# Side-chain replacements in a minibinder against a Clp R domain-containing protein

A methionine set in a loop, between an alanine and a glutamine, marks one edge of the site examined on a Clp R domain-containing protein from Catellatospora. Nearby helices supply further nonpolar side chains and several arginines. The binder was a 63-residue helical minibinder. All structures and effects on binding described here were computed, and none was measured.

Target sequence: MPGMISGAEGTGAVALRRSGPGLAVPRLSPGARVACLVGMMQAGAYGRSATRTEHLLLGLAGCPETTSARALASLGLTVEVLDAEVRRACGRGWLIRRVAMQLDPAVRALVGVLARQAPADGDRLIRSGDLLLALAEHGTAGGRRVLDGLGVGAADVRRVLAETPLAEGGHVETHIRLVDGRCVHG

Starting binder sequence: NKKKVKILKKWAKDFEKSLKELYKEIEKSGDDDDSDDKIIIYFFLIEVFPVFLKFFKNFLKKQ

A model of the two together, with the target as the first chain:
Amino acid sequence: MPGMISGAEGTGAVALRRSGPGLAVPRLSPGARVACLVGMMQAGAYGRSATRTEHLLLGLAGCPETTSARALASLGLTVEVLDAEVRRACGRGWLIRRVAMQLDPAVRALVGVLARQAPADGDRLIRSGDLLLALAEHGTAGGRRVLDGLGVGAADVRRVLAETPLAEGGHVETHIRLVDGRCVHG
Amino acid sequence: NKKKVKILKKWAKDFEKSLKELYKEIEKSGDDDDSDDKIIIYFFLIEVFPVFLKFFKNFLKKQ
């Protein structure tokens, strides 16, 4: 049945027309999804309405079973270390909330860079390590400040990611919770 | 439990509202590069939403 549309198999995704050359709609691995959600929750705990690059970095460090968190831990960048530097270098906002529903322009730019690197003829699965590397190589604003303040460069991140086994199965999503602004694997 | 449920319902509402507003912006923008960036962000947020629902379900269960 060569006329059947198979791209709508059970997804609730909105079908949008491709509007530019080479645009690929990104998909996120389970670890990347968790890192992003935790980052959005951290931004809310920091009193911000928009998730900034420093909060995304906290999310990337926040779930020990993700590739990004393991890579950061091998550099000594635990959630505790990163949280202290975010407080010192970036401050906090006025009104605490559960989740920052907007994305800061620096975060939007970062997502755009990753999406545009995907091959035009295939799906690109964005993993937590991909987010971390993009942040280290292309990130601006608070995330850049935090990494610079801790003496961690893009080369350091690239090296440890190359040595870090992938560890982002779907099970990661079912055990995430946040206690006092920290992700706790339960 | 009632307080946690109320908070999480507000989250879901806020998430849904943000998605609807962004979708409307995409419809108004047409086929320029600005609309492509908004489309990418829209699908990025859709990818995050299922994790929120799993978190919500697990959070209520552990009470």
């Amino acid at each position: 049945m060569p006329g059947m549309i198979s791209g709508a198999e059970g997804t609730g995704a909105v079908a949008l027309r491709r509007s530019g050359p080479g645009l690929a709609v990104p998909r996120l691995s389970p670890g990347a999804r968790v890192a992003c959600l935790v980052g959005m929750m951290q931004a809310g705990a920091y009193g911000r309405s928009a998730t900034r690059t420093e909060h995304l970095l906290l999310g990337l460090a926040g779930c020990p079973e993700t590739t990004s968190a393991r890579a950061l831990a091998s550099l000594g960048l635990t959630v505790e270390v990163l949280d202290a530097e975010v407080r010192r270098a970036c401050g906090r906002g006025w009104l605490i909330r559960r989740v920052a529903m907007q994305l800061d322009p620096a975060v939007r730019a970062l997502v755009g860079v990753l999406a545009r690197q995907a091959p035009a003829d295939g799906d690109r699965l964005i993993r937590s390590g991909d987010l971390l590397l993009a942040l280290a190589e292309h990130g601006t604003a608070g995330g850049r400040r935090v990494l610079d303040g801790l003496g961690v460069g893009a080369a350091d991140v690239r090296r440890v990611l190359a040595e870090t086994p992938l560890a982002e199965g779907g099970h990661v999503e079912t055990h995430i919770r946040l206690v006092d602004g920290r992700c706790v694997h339960g | 439990n009632k307080k946690k449920v109320k908070i999480l319902k507000k989250w879901a509402k806020d998430f849904e509202k943000s998605l609807k507003e962004l979708y409307k912006e995409i419809e108004k923008s047409g086929d320029d590069d600005d609309s492509d960036d908004k489309i990418i962000i829209y699908f990025f947020l859709i990818e995050v939403f299922p994790v929120f629902l799993k978190f919500f379900k697990n959070f209520l269960k552990k009470q």

The starting design had no reliably predicted position on the target. Each candidate was made from, and compared with, the best design so far.

## The middle of the binder's second helix

In the computational screen, Leu45Tyr was predicted to strengthen binding. The binder now took up a defined position, with Tyr45 lying against target Met40, Met101 and Leu103 and hydrogen bonding to the backbone of the latter two. Tyrosine offers a ring for packing and a hydroxyl for exposed backbone, a combination that leucine lacks and that may have anchored the helix. The replacement was carried forward.

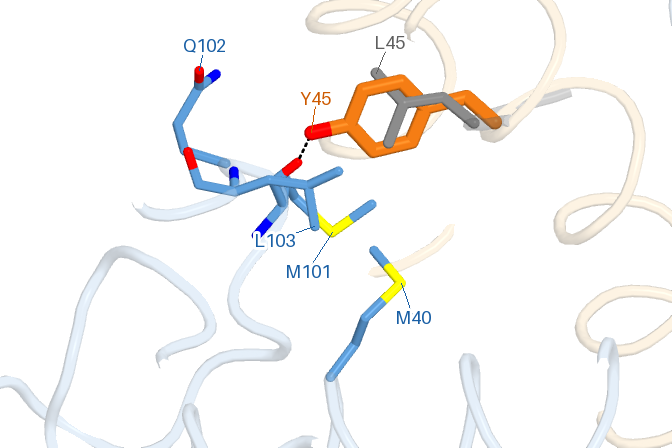
Leu45Tyr is shown near target Met40, Met101 and Leu103, with the old side chain gray, the new one orange and target residues blue. The close-ups each come from a single predicted structure, whose polar contacts are dashed; the text goes by what most predictions agree on, which may be fewer bonds.

Our reading of Phe52Arg was a probable large loss in affinity. Binder Phe52 had rested on target Leu37 and Met41, whereas the arginine candidate had no dependable placement. A charged group was presumably a poor partner for this nonpolar patch, and phenylalanine was retained.

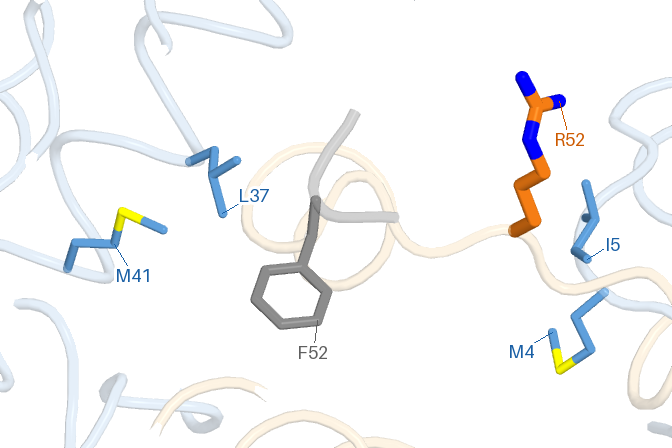
Phe52Arg, laid onto the earlier design's pose, is shown near target Leu37 and Met41.

Phe44Tyr merited attention because it was predicted to impair binding severely. Binder Phe44 had sat among target Leu28, Cys36, Leu103 and Val111, and with tyrosine the modelled arrangement became uncertain. The added hydroxyl may have found neither room nor a hydrogen-bonding partner in this hydrophobic pocket. The candidate was set aside.

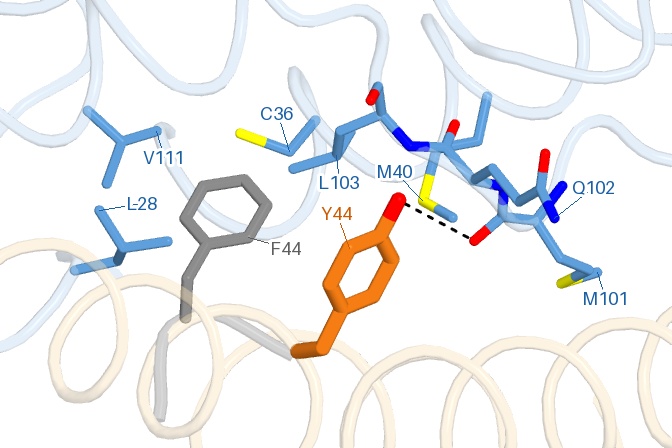
Phe44Tyr is shown with target Leu28, Cys36, Leu103 and Val111.

Checked in silico, Phe44Met looked like a downgrade, though a less severe one. This candidate also failed to settle convincingly on the target. Methionine is nonpolar but flexible, so the two results together suggested a pocket suited to a rigid ring with no polar tip. Binder Phe44 stayed.

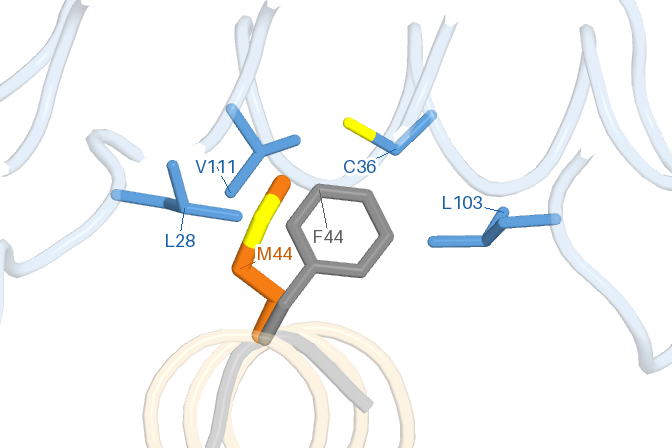
Phe44Met is shown with target Leu28, Cys36, Leu103 and Val111.

## Charged contacts and the ends of the second helix

Glu47Asp + Phe52Tyr + Phe55Tyr was predicted in the screen to weaken binding greatly. Binder Glu47 had formed a salt bridge with target Arg27, hydrogen bonded to the Leu28 backbone and lain against Arg33. Binder Phe52 had covered target Leu37 and Met41, and binder Phe55 had met target Met41 and Ile176. The candidate could not be placed reliably and was dropped, with no single replacement identifiable as the cause.

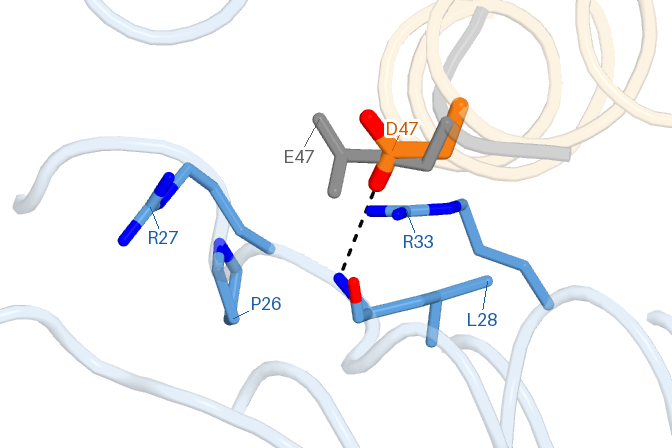
Glu47Asp is shown with target Arg27, Leu28 and Arg33.

We read Asp37Ile as a probable loss in affinity. Binder Asp37 had formed a salt bridge with target Arg116, which isoleucine cannot supply, and the candidate lacked a well-defined binding position. The charge pair may have helped to hold the early part of the second helix, and aspartate was kept.

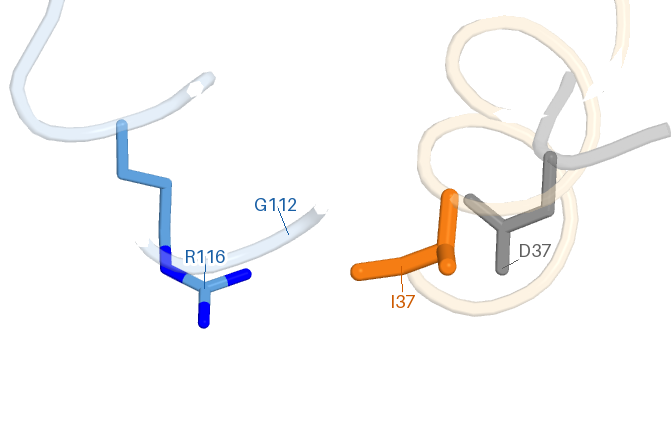
Asp37Ile is shown beside target Gly112 and Arg116.

Ser18Lys + Glu47Asp + Phe55Tyr merited attention because it was predicted to improve binding greatly. On the binder's first helix, Ser18 had only grazed target Met101 and Gln102, whereas the longer Lys18 hydrogen bonded to Gln102. Binder Asp47 kept the bond to the target's Leu28 backbone but paired with target Arg18 and Arg33 in place of Arg27. Binder Tyr55 retained the packing on target Met41 and Ile176. The binder shifted, parting its Ile40 from target Pro26 and ending the packing of its Tyr45 on target Met101.

All three replacements were carried forward. Two had also appeared in the earlier triple candidate, so the difference lay in adding Ser18Lys, omitting Phe52Tyr, or both.

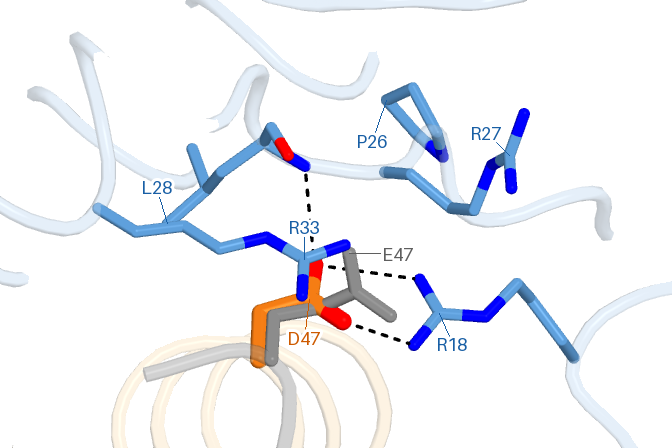
Glu47Asp is shown with target Arg18, Arg27, Leu28 and Arg33.

## The binder's first helix

Examined in silico, Glu16Asn looked like a major downgrade. Neither side chain made lasting contact with the target, so direct contacts did not explain the result. Elsewhere, binder Ile7 and Trp11 reached target Arg98 and Val99, respectively, but binder Asp47 lost its salt bridge to target Arg33, and binder Phe52 left target Leu37 and Val99. Asparagine is a poorer helix former than glutamate and may have acted through the binder's fold. Glu16 was retained.

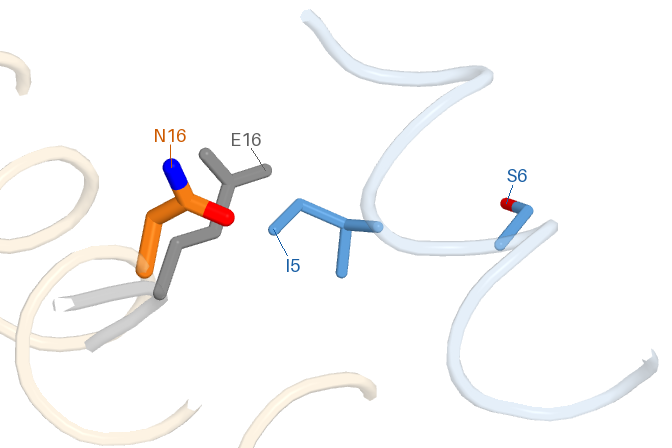
Glu16Asn is shown with target Ile5 and Ser6.

In the screen, Phe15Gln was predicted to weaken binding greatly. Binder Phe15 had leaned on target Met101, and with glutamine no trustworthy complex emerged. Aromatic rings pack well against methionine, and a polar amide probably could not substitute. The replacement was not kept.

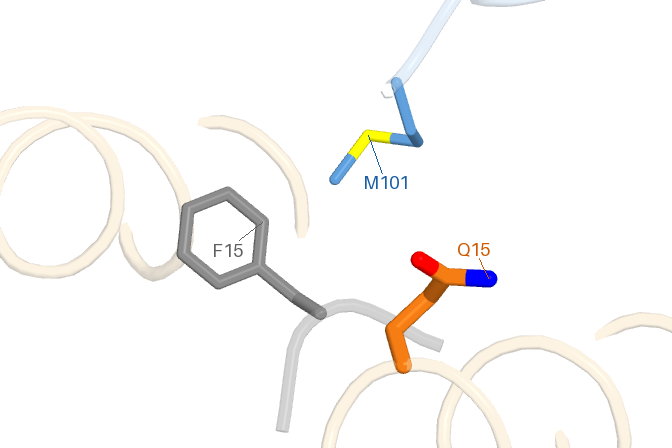
Phe15Gln is shown beside target Met101.

## Around target Arg33, Val34 and Leu37

Our reading of Ser35Gly + Ile46Tyr + Val51Ala was a probable large loss in affinity. Binder position 35 had no stable contact before or after, while binder position 46 traded a glancing contact with target Arg18 for packing on target Ala13. Binder Val51 had covered target Arg33, Val34 and Leu37, but alanine reached only Arg33. As the binder moved, its Trp11 and Phe15 gained target Val99 and Met40, respectively, while its Asp47 lost the salt bridge to target Arg33 and its Phe52 left target Val99. Reduced nonpolar cover could have contributed, although no replacement was isolated. None was kept.

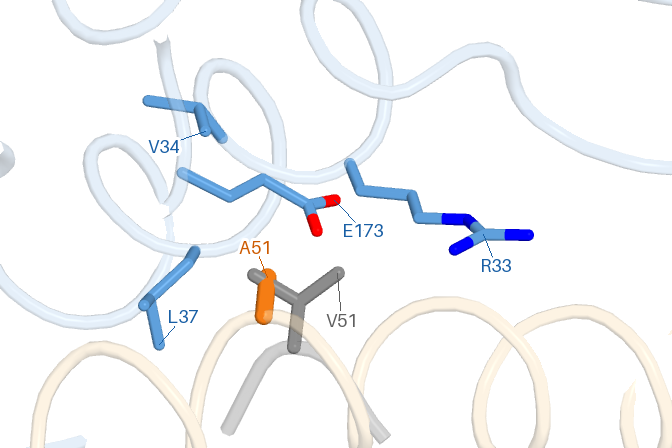
Val51Ala is shown with target Arg33, Val34, Leu37 and Glu173.

Val51Leu merited attention because it was predicted to impair binding. Binder Leu51 kept valine's partners and added target Glu173, and binder Asp14 gained packing on target Met101. These contacts did not account for the loss, although the larger side chain may have fitted less comfortably. Valine remained.

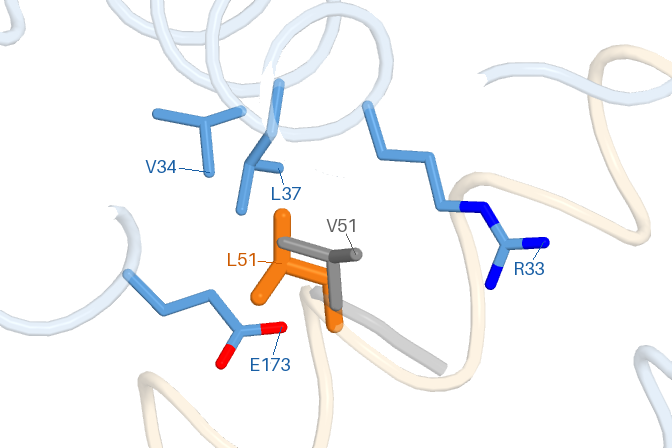
Val51Leu is shown with target Arg33, Val34, Leu37 and Glu173.

## The target's N-terminal segment and Met101 loop

Checked in silico, Tyr23Glu looked like a major upgrade. On the first helix, binder Tyr23 had hydrogen bonded to the backbone of target Val14 and rested on target Leu16, whereas glutamate made no persistent contact. The binder shifted, and its Trp11 left target Arg98 to lie against Met40, Val99 and Met101, while binder Phe52 lost target Val99. Giving up a peripheral contact may have freed the binder to seat its tryptophan better. The replacement was carried forward.

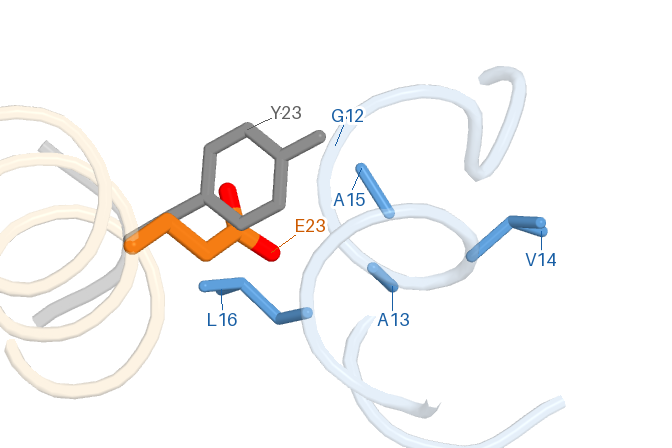
Tyr23Glu is shown near target Val14, Ala15 and Leu16.

Lys10Glu + Asp14Trp + Glu16Asn was predicted in the screen to weaken binding greatly. Binder position 10 lost a faint contact with target Val99, and position 16 still had no steady partner. Binder Trp14 lay on target Met101 and Gln102, where aspartate had met Val99 and Met101. In the shifted complex, binder Trp11 gained target Arg98 but lost Met40, binder Lys18 stopped packing on target Met101, and binder Phe52 left target Met41. Glu16Asn had already been unfavorable alone, so the other replacements could not be judged. The candidate was discarded.

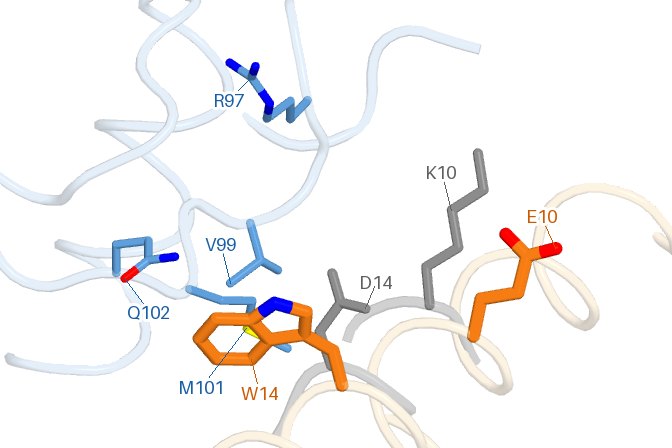
Asp14Trp and Lys10Glu are shown near target Val99, Met101 and Gln102.

We read Trp11Phe + Glu16Trp + Tyr45Leu as a probable large loss in affinity. Binder Trp11 had spanned target Met40, Met41, Val99, Ala100 and Met101, but phenylalanine held only Val99 and Met101. Binder Trp16, like glutamate, found no steady partner. Binder Leu45 merely brushed target Met40, giving up tyrosine's packing on Met101 and Leu103 and its bond to the Met101 backbone.

The binder moved, gaining contacts from its Ile7 and Ile40 but losing others from its Asp14, Lys18 and Tyr55. The result agreed with the predicted benefit of Leu45Tyr without isolating any replacement, and none was kept.

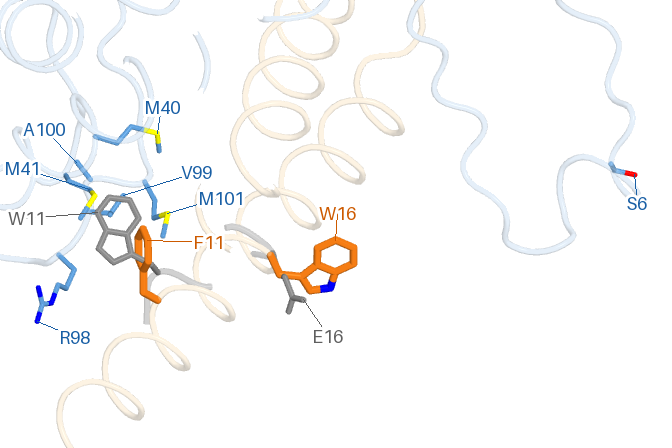
Trp11Phe and Glu16Trp are shown with target Met40, Met41, Val99 and Met101.

## Beside target Ala115

Ile40Tyr merited attention because it was predicted to impair binding severely. Binder Ile40 had rested on target Ala115, and tyrosine additionally reached target Leu23 and Val25. The binder shifted, however, and its Trp11 exchanged target Met40, Val99 and Met101 for Arg98. The bulkier ring may have gained local packing at the expense of the tryptophan's seat. Isoleucine was retained.

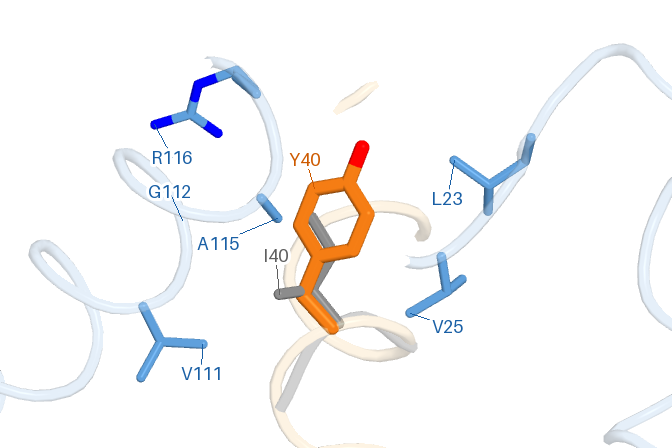
Ile40Tyr is shown with target Leu23, Val25 and Ala115.

## The interface as a whole

The best design overall carried Ser18Lys + Tyr23Glu + Leu45Tyr + Glu47Asp + Phe55Tyr. Its interface was modelled with confidence, and it was predicted to bind far better than the starting design.

Final binder sequence: NKKKVKILKKWAKDFEKKLKELEKEIEKSGDDDDSDDKIIIYFFYIDVFPVFLKYFKNFLKKQ

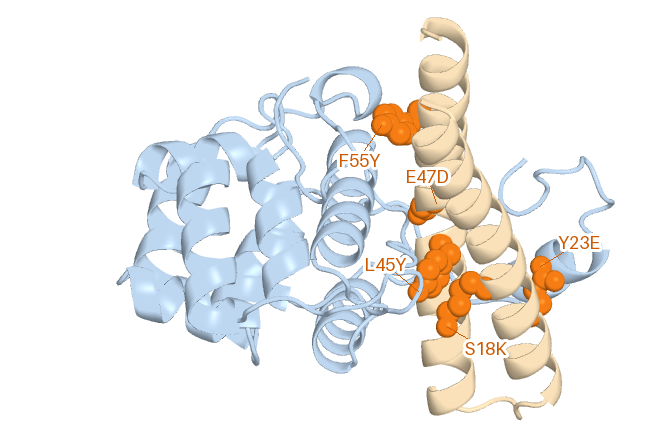
The final complex is shown with the target pale blue, the binder pale orange and side chains that differ from the start as orange spheres.

The predictions favored a nonpolar core built on the binder's second helix. Phe44 filled the pocket of target Leu28, Cys36, Leu103 and Val111, and Tyr45 packed on the target's Met101 loop while bonding to its backbone. Binder Val51 and Phe52 covered target Leu37, with Tyr55 alongside on target Met41 and Ile176. From the first helix, the favored arrangement placed aromatic Trp11 and Phe15 over target Met40 and Met101.

Around this core, the favored design had acidic side chains at binder positions 37 and 47, facing target Arg116 and Arg33, and Lys18 reaching target Gln102. Lys18, Asp47 and Tyr55 were supported only as a group. Glutamate was preferred at binder positions 16 and 23 despite having no steady target partner.

The predictions argued against glutamine at binder position 15, asparagine at 16, isoleucine at 37, tyrosine or methionine at 44, and arginine at 52. They also disfavored extra bulk at binder positions 40 and 51, even where it touched more of the target.